The target is a DksA C4-type domain-containing protein from Micrococcales: MNDELPPQIQAIAGRIADGWAETIDVGPGWFELLARLDRQLAEISPGYVIEQCKTKFGTLRYYARPEDADHPDAAQFSDIIRDAADESATPCEDCGQPAQQVTIRGSVWTLCPAHAQQRTNPSEMSAG

The starting antibody Fv, with heavy (HC) and light (LC) chains each numbered sequentially: VH: QITLKESGPTLVKPTQTLTLTCTVSGFSLTRYNVHWIRQPPGKALEWLGVILILGVALYNAAFMSRLTITKDNSKNQVVLTMNNMDPVDTATYYCARELGVYTAFAYWGQGTLVTVSS VL: DIQMTQSPSSLSASVGDRVTITCKASQDISSFVAWYQQKPGKAPKLLIYDASRRQTGVPDRFSGSGYGTDFTFTISSLQPEDIATYFCQQYYTDFITFGQGTKLEIK

Predicted complex (target, then binder):
Amino acid sequence: MNDELPPQIQAIAGRIADGWAETIDVGPGWFELLARLDRQLAEISPGYVIEQCKTKFGTLRYYARPEDADHPDAAQFSDIIRDAADESATPCEDCGQPAQQVTIRGSVWTLCPAHAQQRTNPSEMSAG
Amino acid sequence: QITLKESGPTLVKPTQTLTLTCTVSGFSLTRYNVHWIRQPPGKALEWLGVILILGVALYNAAFMSRLTITKDNSKNQVVLTMNNMDPVDTATYYCARELGVYTAFAYWGQGTLVTVSS
Amino acid sequence: DIQMTQSPSSLSASVGDRVTITCKASQDISSFVAWYQQKPGKAPKLLIYDASRRQTGVPDRFSGSGYGTDFTFTISSLQPEDIATYFCQQYYTDFITFGQGTKLEIK
Repeated sequence: MNDELPPQIQAIAGRIADGWAETIDVGPGWFELLARLDRQLAEISPGYVIEQCKTKFGTLRYYARPEDADHPDAAQFSDIIRDAADESATPCEDCGQPAQQVTIRGSVWTLCPAHAQQRTNPSEMSAG
Repeated sequence: QITLKESGPTLVKPTQTLTLTCTVSGFSLTRYNVHWIRQPPGKALEWLGVILILGVALYNAAFMSRLTITKDNSKNQVVLTMNNMDPVDTATYYCARELGVYTAFAYWGQGTLVTVSS
Repeated sequence: DIQMTQSPSSLSASVGDRVTITCKASQDISSFVAWYQQKPGKAPKLLIYDASRRQTGVPDRFSGSGYGTDFTFTISSLQPEDIATYFCQQYYTDFITFGQGTKLEIK
């Protein structure tokens, strides 16, 4: 894990189940959203586990399960995850500023104009 | 009850443009992505593309030069347009919806067979 | 693109048999695999997602397993109504690909 991650995000990474990559594969612009999502899910299932956290189709994909397979509030747990995915379609993944979906090399991202440009032409941006 | 239904012509001549409409019910196009998938007779399913909740489309690279997917949220309609049809495009065309955050297709239309022949 | 290589392409078995179908992904796709049943003239029906989770309403005899590149779909005791073609699907990336299918017949 990157030791520079905020403590709340380090705690989320600690929920990643054995055998899965120990990474949070989304940009820092979504970290506030992740912290809220984690609190909501932990309220339902304090010991819930994560399989993966990544971006797909420009939105958050938070693959997580309650501690118990037969948890009585599993539907609410899933609804909270889906609502977080919906919420992620507005803030730039990299910085949190208002954003829109863009297609870069065949994949869709939610990015502000500056970060969309940076991701499209990373060698040009890093050279400046 | 969640439903999807494909409609449009069943016979198209080579070089013509195919337009299919997927009419959805029981969910909002502002909340769920809808995919187009086709199946040539006796062959594997082929993913064509998706229209995302905010209106951006993503296409299978093999079809992107002649494929357009659009939607009208208020009409509950997703529209597939495929230019320059060829006999190899003969297939059953399906629209389908994702299962929550999983891109596994829990809900399918009945499909519509489109035959392309001269 | 991620290729899904499904085996066997066809299979004949008796009622009550254990049936096993496999899919191999061309790269690590974690658990992002779904399995479908398709009967002639019908749309596919989702049976399994996330490699091992049964969709609502799917009988217990259908199961899935695997992680990474090698995935298995099992019917524990074949029933007459299970005559169908079965497909795997990956959804690890933004591009979706399907296995070529396994046609299951009953002797």

All structures here, and all verdicts on whether binding rises, falls or holds, are computed rather than measured.

LC Phe95, in CDR-L3, has no stable contact with the target. True or false: relative to the starting design, LC Phe95→Ser is predicted to favor binding?

True, by a wide margin, and the mutation is kept. Serine makes no stable contact either, but LC Asp94 gains a salt bridge to target Lys56 and LC Ser30 a hydrogen bond to target Gln52. Removing the ring may let the loop settle more comfortably.

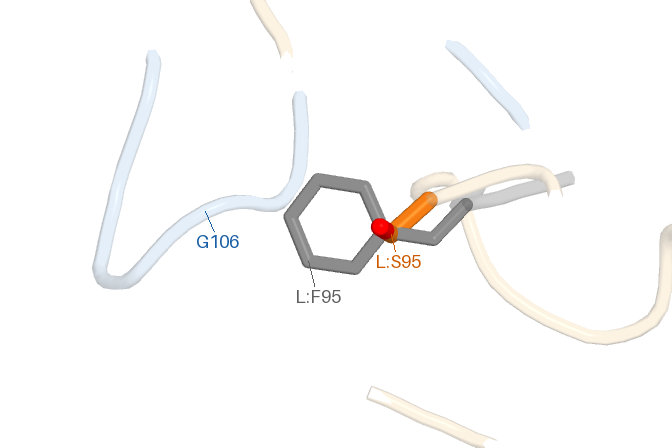
LC Phe95→Ser near target Gly106, with the old side chain gray, the new one orange and the target blue. Throughout, dashed lines are the polar contacts of just the one model drawn; the description keeps to bonds found in a majority of the models.

HC Leu54, in CDR-H2, rests against target Ala89. Where does HC Leu54→Ile stand relative to the best design so far?

Far behind in predicted binding. Isoleucine touches target Gln101 instead, and LC Asp94 loses its links to target Lys56, Ser107 and Val108. Branching next to the backbone may shift how the antibody sits.

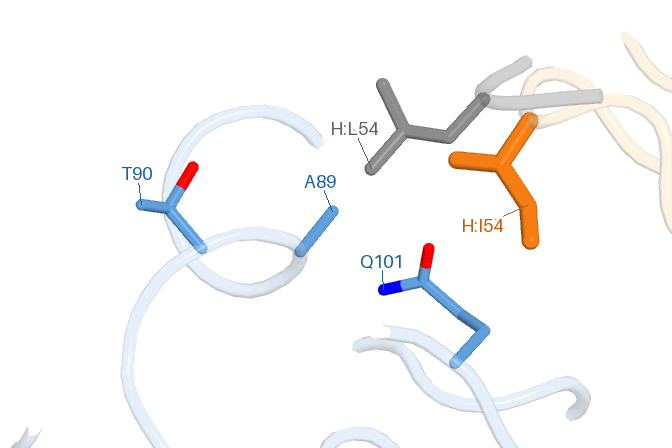
HC Leu54→Ile with target Ala89, Thr90 and Gln101.

How would you characterise the outcome of HC Leu54→Pro, which replaces the same leucine on target Ala89?

Predicted binding is impaired, so leucine stays. Proline also trades target Ala89 for Gln101, which suggests that leucine's shape is better for reaching the helix that carries Ala89.

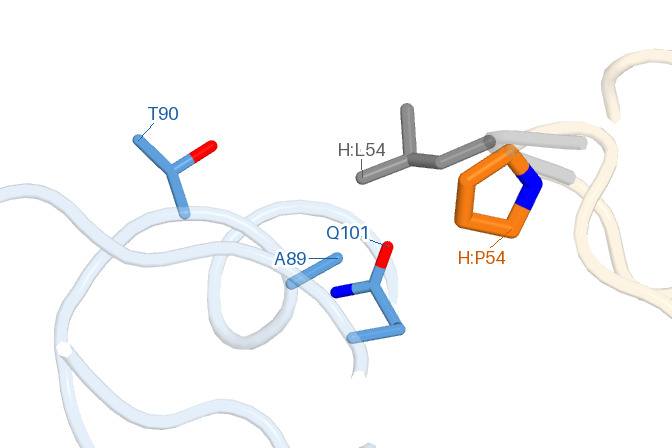
HC Leu54→Pro with target Ala89, Thr90 and Gln101.

LC Ser95→Tyr changes the CDR-L3 serine, which has no lasting hold on the target. Good idea or bad idea?

Bad idea: modelled binding drops, and serine remains. Tyrosine finds no steady partner, while the salt bridges from LC Asp94 to target Lys56 and from LC Arg53 to target Glu51 disappear. Both aromatic residues trail serine here, so bulk probably disturbs the loop.

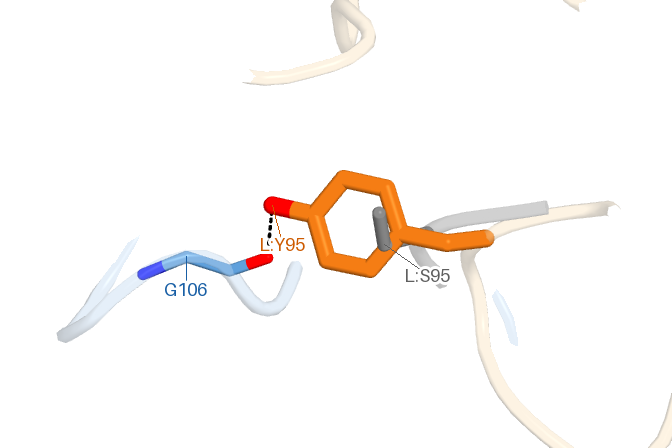
LC Ser95→Tyr near target Gly106.

HC Leu52, in CDR-H2, lies against target Phe57 and Val108. What, in short, is the consequence of HC Leu52→Thr?

Computed binding is essentially unaltered, and the candidate is set aside. Threonine keeps target Val108, gives up Phe57 and hydrogen-bonds to Gln101. The new polar contact may offset the lost hydrophobic one.

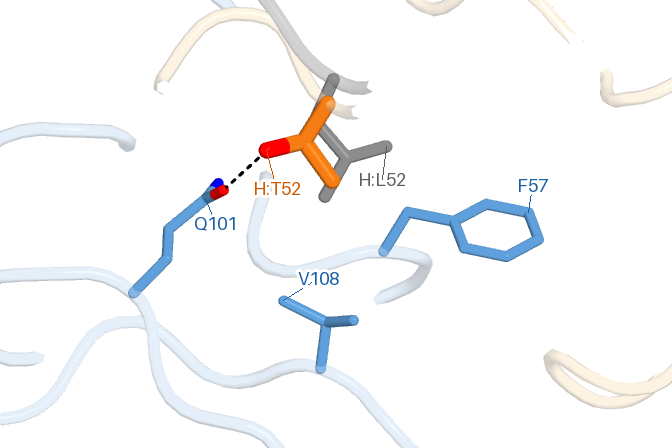
HC Leu52→Thr with target Phe57, Gln101 and Val108.

LC Asp94, in CDR-L3, forms a salt bridge with target Lys56, hydrogen-bonds to the backbone of target Phe57 and Val108, and touches Ser107. Does LC Asp94→Gly improve binding?

No, it makes predicted binding much worse. Glycine only grazes target Lys56 and Phe57. The likely cost is the carboxylate, which is well suited to accepting hydrogen bonds from exposed backbone.

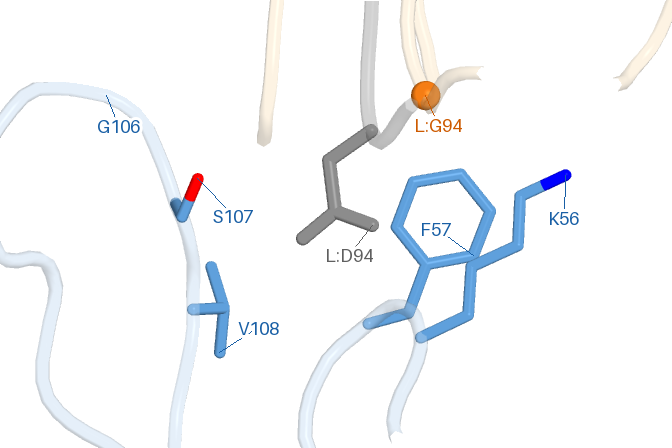
LC Asp94→Gly with target Lys56, Phe57, Ser107 and Val108.

HC Tyr102, in CDR-H3, leans on target Tyr63. True or false: relative to the best design so far, HC Tyr102→Phe would favor binding?

False; it is predicted to disfavor binding strongly. Phenylalanine still meets target Tyr63, so the contacts do not explain why losing the hydroxyl costs so much.

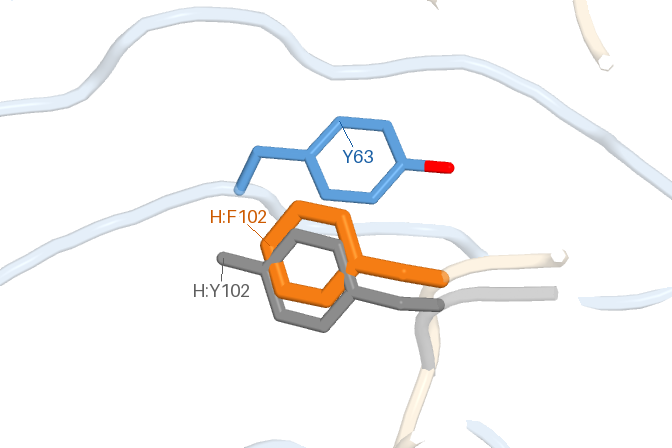
HC Tyr102→Phe beside target Tyr63.

HC Leu58, in CDR-H2, contacts target Phe57 and Val108. Where does HC Leu58→Ala stand against the best design so far?

Ahead in predicted binding, and it is carried forward. Alanine merely brushes target Thr103 and Val108, but HC Trp47 now reaches target Phe57, HC Ile53 meets target Asp86, and HC Tyr32 hydrogen-bonds to target Arg82. A smaller side chain may let the heavy chain seat better, apparently outweighing the loss of the salt bridge between LC Asp94 and target Lys56.

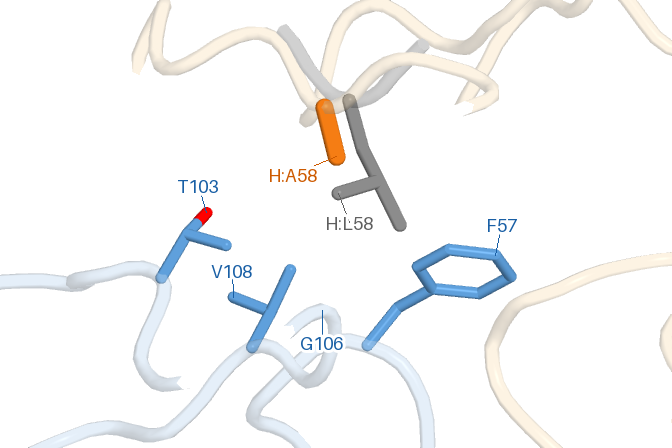
HC Leu58→Ala with target Phe57, Thr103, Gly106 and Val108.

HC Val56, also in CDR-H2, sits against target Gln101. How would you describe the outcome of HC Val56→Thr?

Expected binding is about unchanged, and valine stays. Threonine is similar in shape and makes the same contact, so its hydroxyl seems to add little.

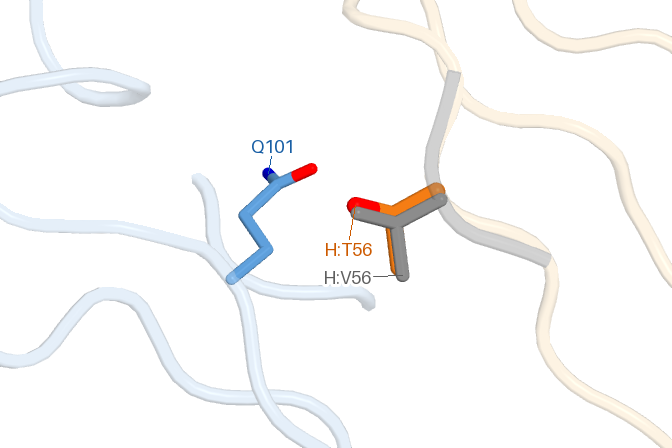
HC Val56→Thr beside target Gln101.

LC Asp94 still holds the backbone of target Phe57 and Val108 and touches Ser107. Is LC Asp94→Tyr a good idea or a bad one?

A bad one: predicted binding drops sharply. Tyrosine lies against target Phe57 but makes neither backbone hydrogen bond. Since both glycine and tyrosine fall far short, and the salt bridge is already absent here, those hydrogen bonds are probably what makes aspartate valuable.

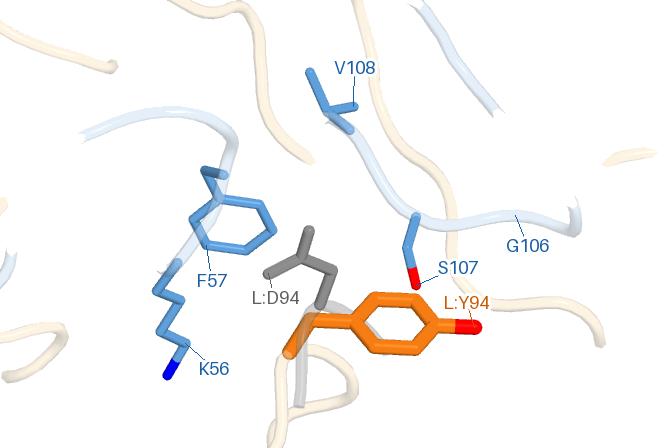
LC Asp94→Tyr with target Lys56, Phe57, Ser107 and Val108.

In the best design so far, HC Tyr102 touches target Tyr63 and also hydrogen-bonds to target Arg65. How would you sum up the effect of HC Tyr102→Ser?

Modelled binding is roughly unaltered, and tyrosine is retained. Serine scarcely reaches target Tyr63, while HC Gly100 and Val101 gain contacts with target Arg61 and HC Val101 leaves target Ile81 and Arg82. The loop seems to compensate by rearranging, which would make the ring dispensable.

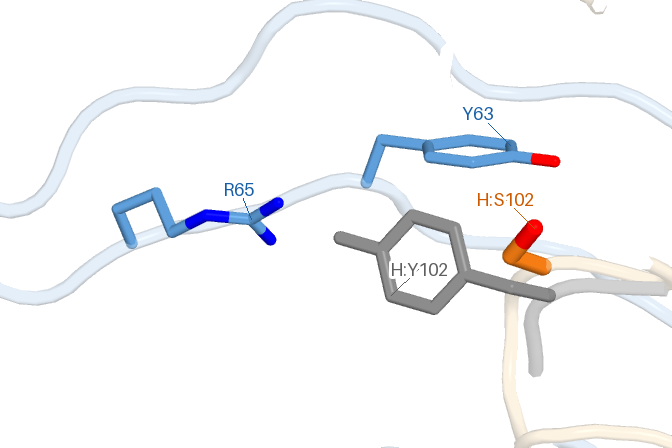
HC Tyr102→Ser with target Tyr63 and Arg65.

LC Asp50, in CDR-L2, forms a salt bridge with target Arg65 but lies near the similarly charged target Glu51. Does LC Asp50→Arg improve binding?

No, computed binding worsens. Arginine pairs with target Glu51 and touches Tyr63, but target Arg65 loses its contacts with this position, HC Tyr102 and LC Arg53. On a patch of mixed charge, reversal probably exchanges one repulsion for another.

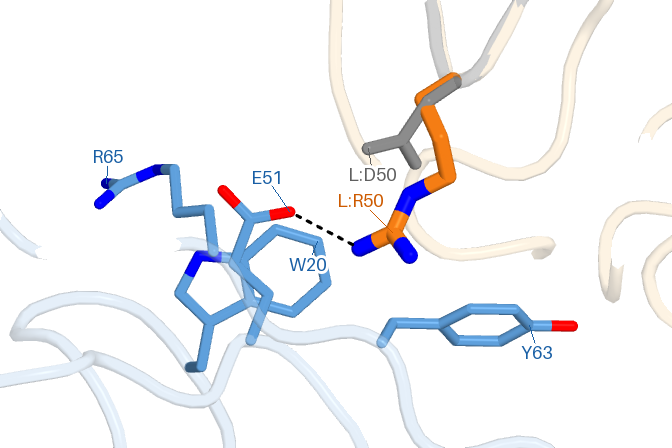
LC Asp50→Arg with target Trp20, Glu51, Tyr63 and Arg65.

True or false: HC Tyr102→Trp, replacing the tyrosine that contacts target Tyr63 and Arg65, would favor binding over the best design so far?

False; predicted binding is far weaker. Tryptophan keeps target Tyr63 but loses the hydrogen bond to Arg65. Serine is tolerated without that bond, whereas phenylalanine and tryptophan are not, so the trouble may be a large ring with no hydroxyl in polar surroundings.

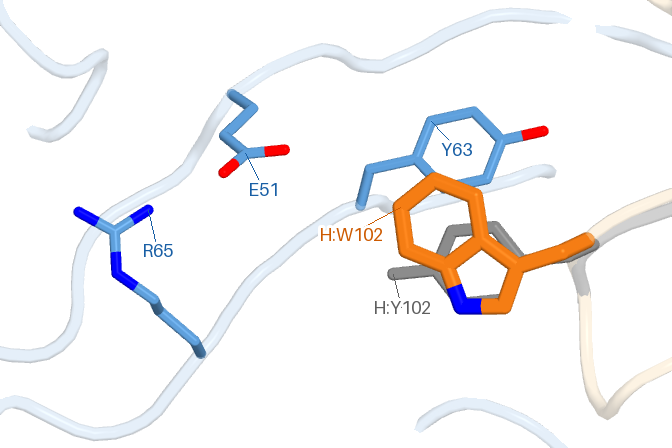
HC Tyr102→Trp with target Glu51, Tyr63 and Arg65.

HC Thr103, in CDR-H3, rests on target Phe57. Where does HC Thr103→Pro stand relative to the best design so far?

Ahead in modelled binding, and it is kept. Proline lies against both target Lys56 and Phe57, LC Phe32 also reaches target Lys56, and LC Ser31 gains a hydrogen bond to target Gln52, though LC Tyr92 loses one to target Lys54. The ring may stiffen the loop while offering a compact nonpolar surface.

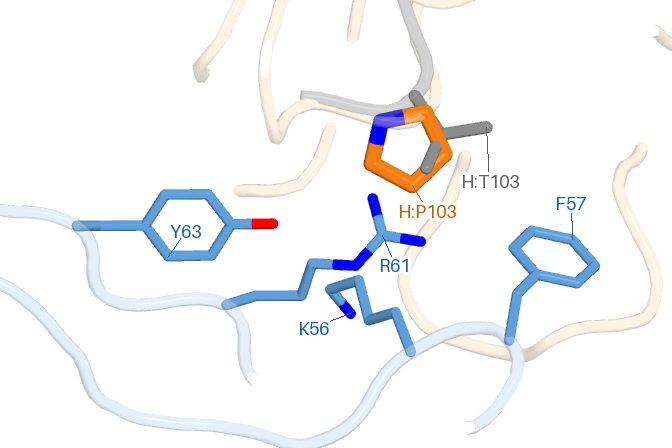
HC Thr103→Pro with target Lys56, Phe57, Arg61 and Tyr63.

Which candidate is best overall?

It is LC Phe95→Ser/HC Leu58→Ala/HC Thr103→Pro, predicted to bind far better than the start, with a confidently modelled interface: VH: QITLKESGPTLVKPTQTLTLTCTVSGFSLTRYNVHWIRQPPGKALEWLGVILILGVAAYNAAFMSRLTITKDNSKNQVVLTMNNMDPVDTATYYCARELGVYPAFAYWGQGTLVTVSS VL: DIQMTQSPSSLSASVGDRVTITCKASQDISSFVAWYQQKPGKAPKLLIYDASRRQTGVPDRFSGSGYGTDFTFTISSLQPEDIATYFCQQYYTDSITFGQGTKLEIK

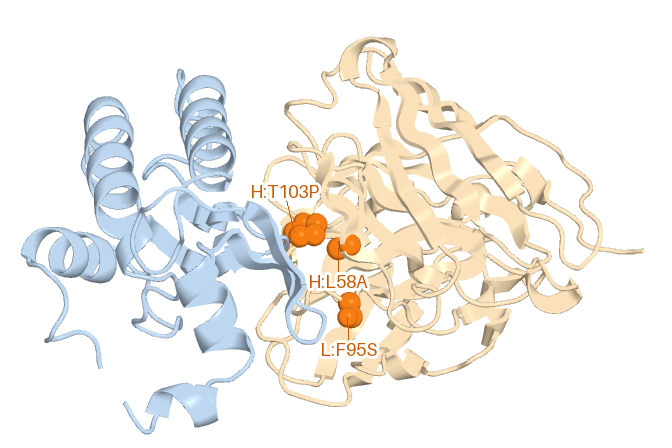
The final complex, with the target pale blue, the binder pale orange and the mutated side chains as orange spheres.

What does this target want from a binder?

The predictions favor surrounding target Phe57 with largely nonpolar side chains, including HC Trp47, Val50 and Pro103 and LC Ile96, while LC Asp94 holds the nearby target backbone. They favor small residues at LC 95 and HC 58, leucine at HC 54, and tyrosine or serine at HC 102. Threonine is tolerated at HC 52 and HC 56. Salt bridges from HC Arg31 to target Asp83 and Asp86, and from HC Glu98 to target Arg61, appear in both the starting and final models, though no candidate tests them.

The predictions argue against replacing LC Asp94, and against aromatic bulk at LC 95, isoleucine or proline at HC 54, phenylalanine or tryptophan at HC 102, and arginine at LC 50.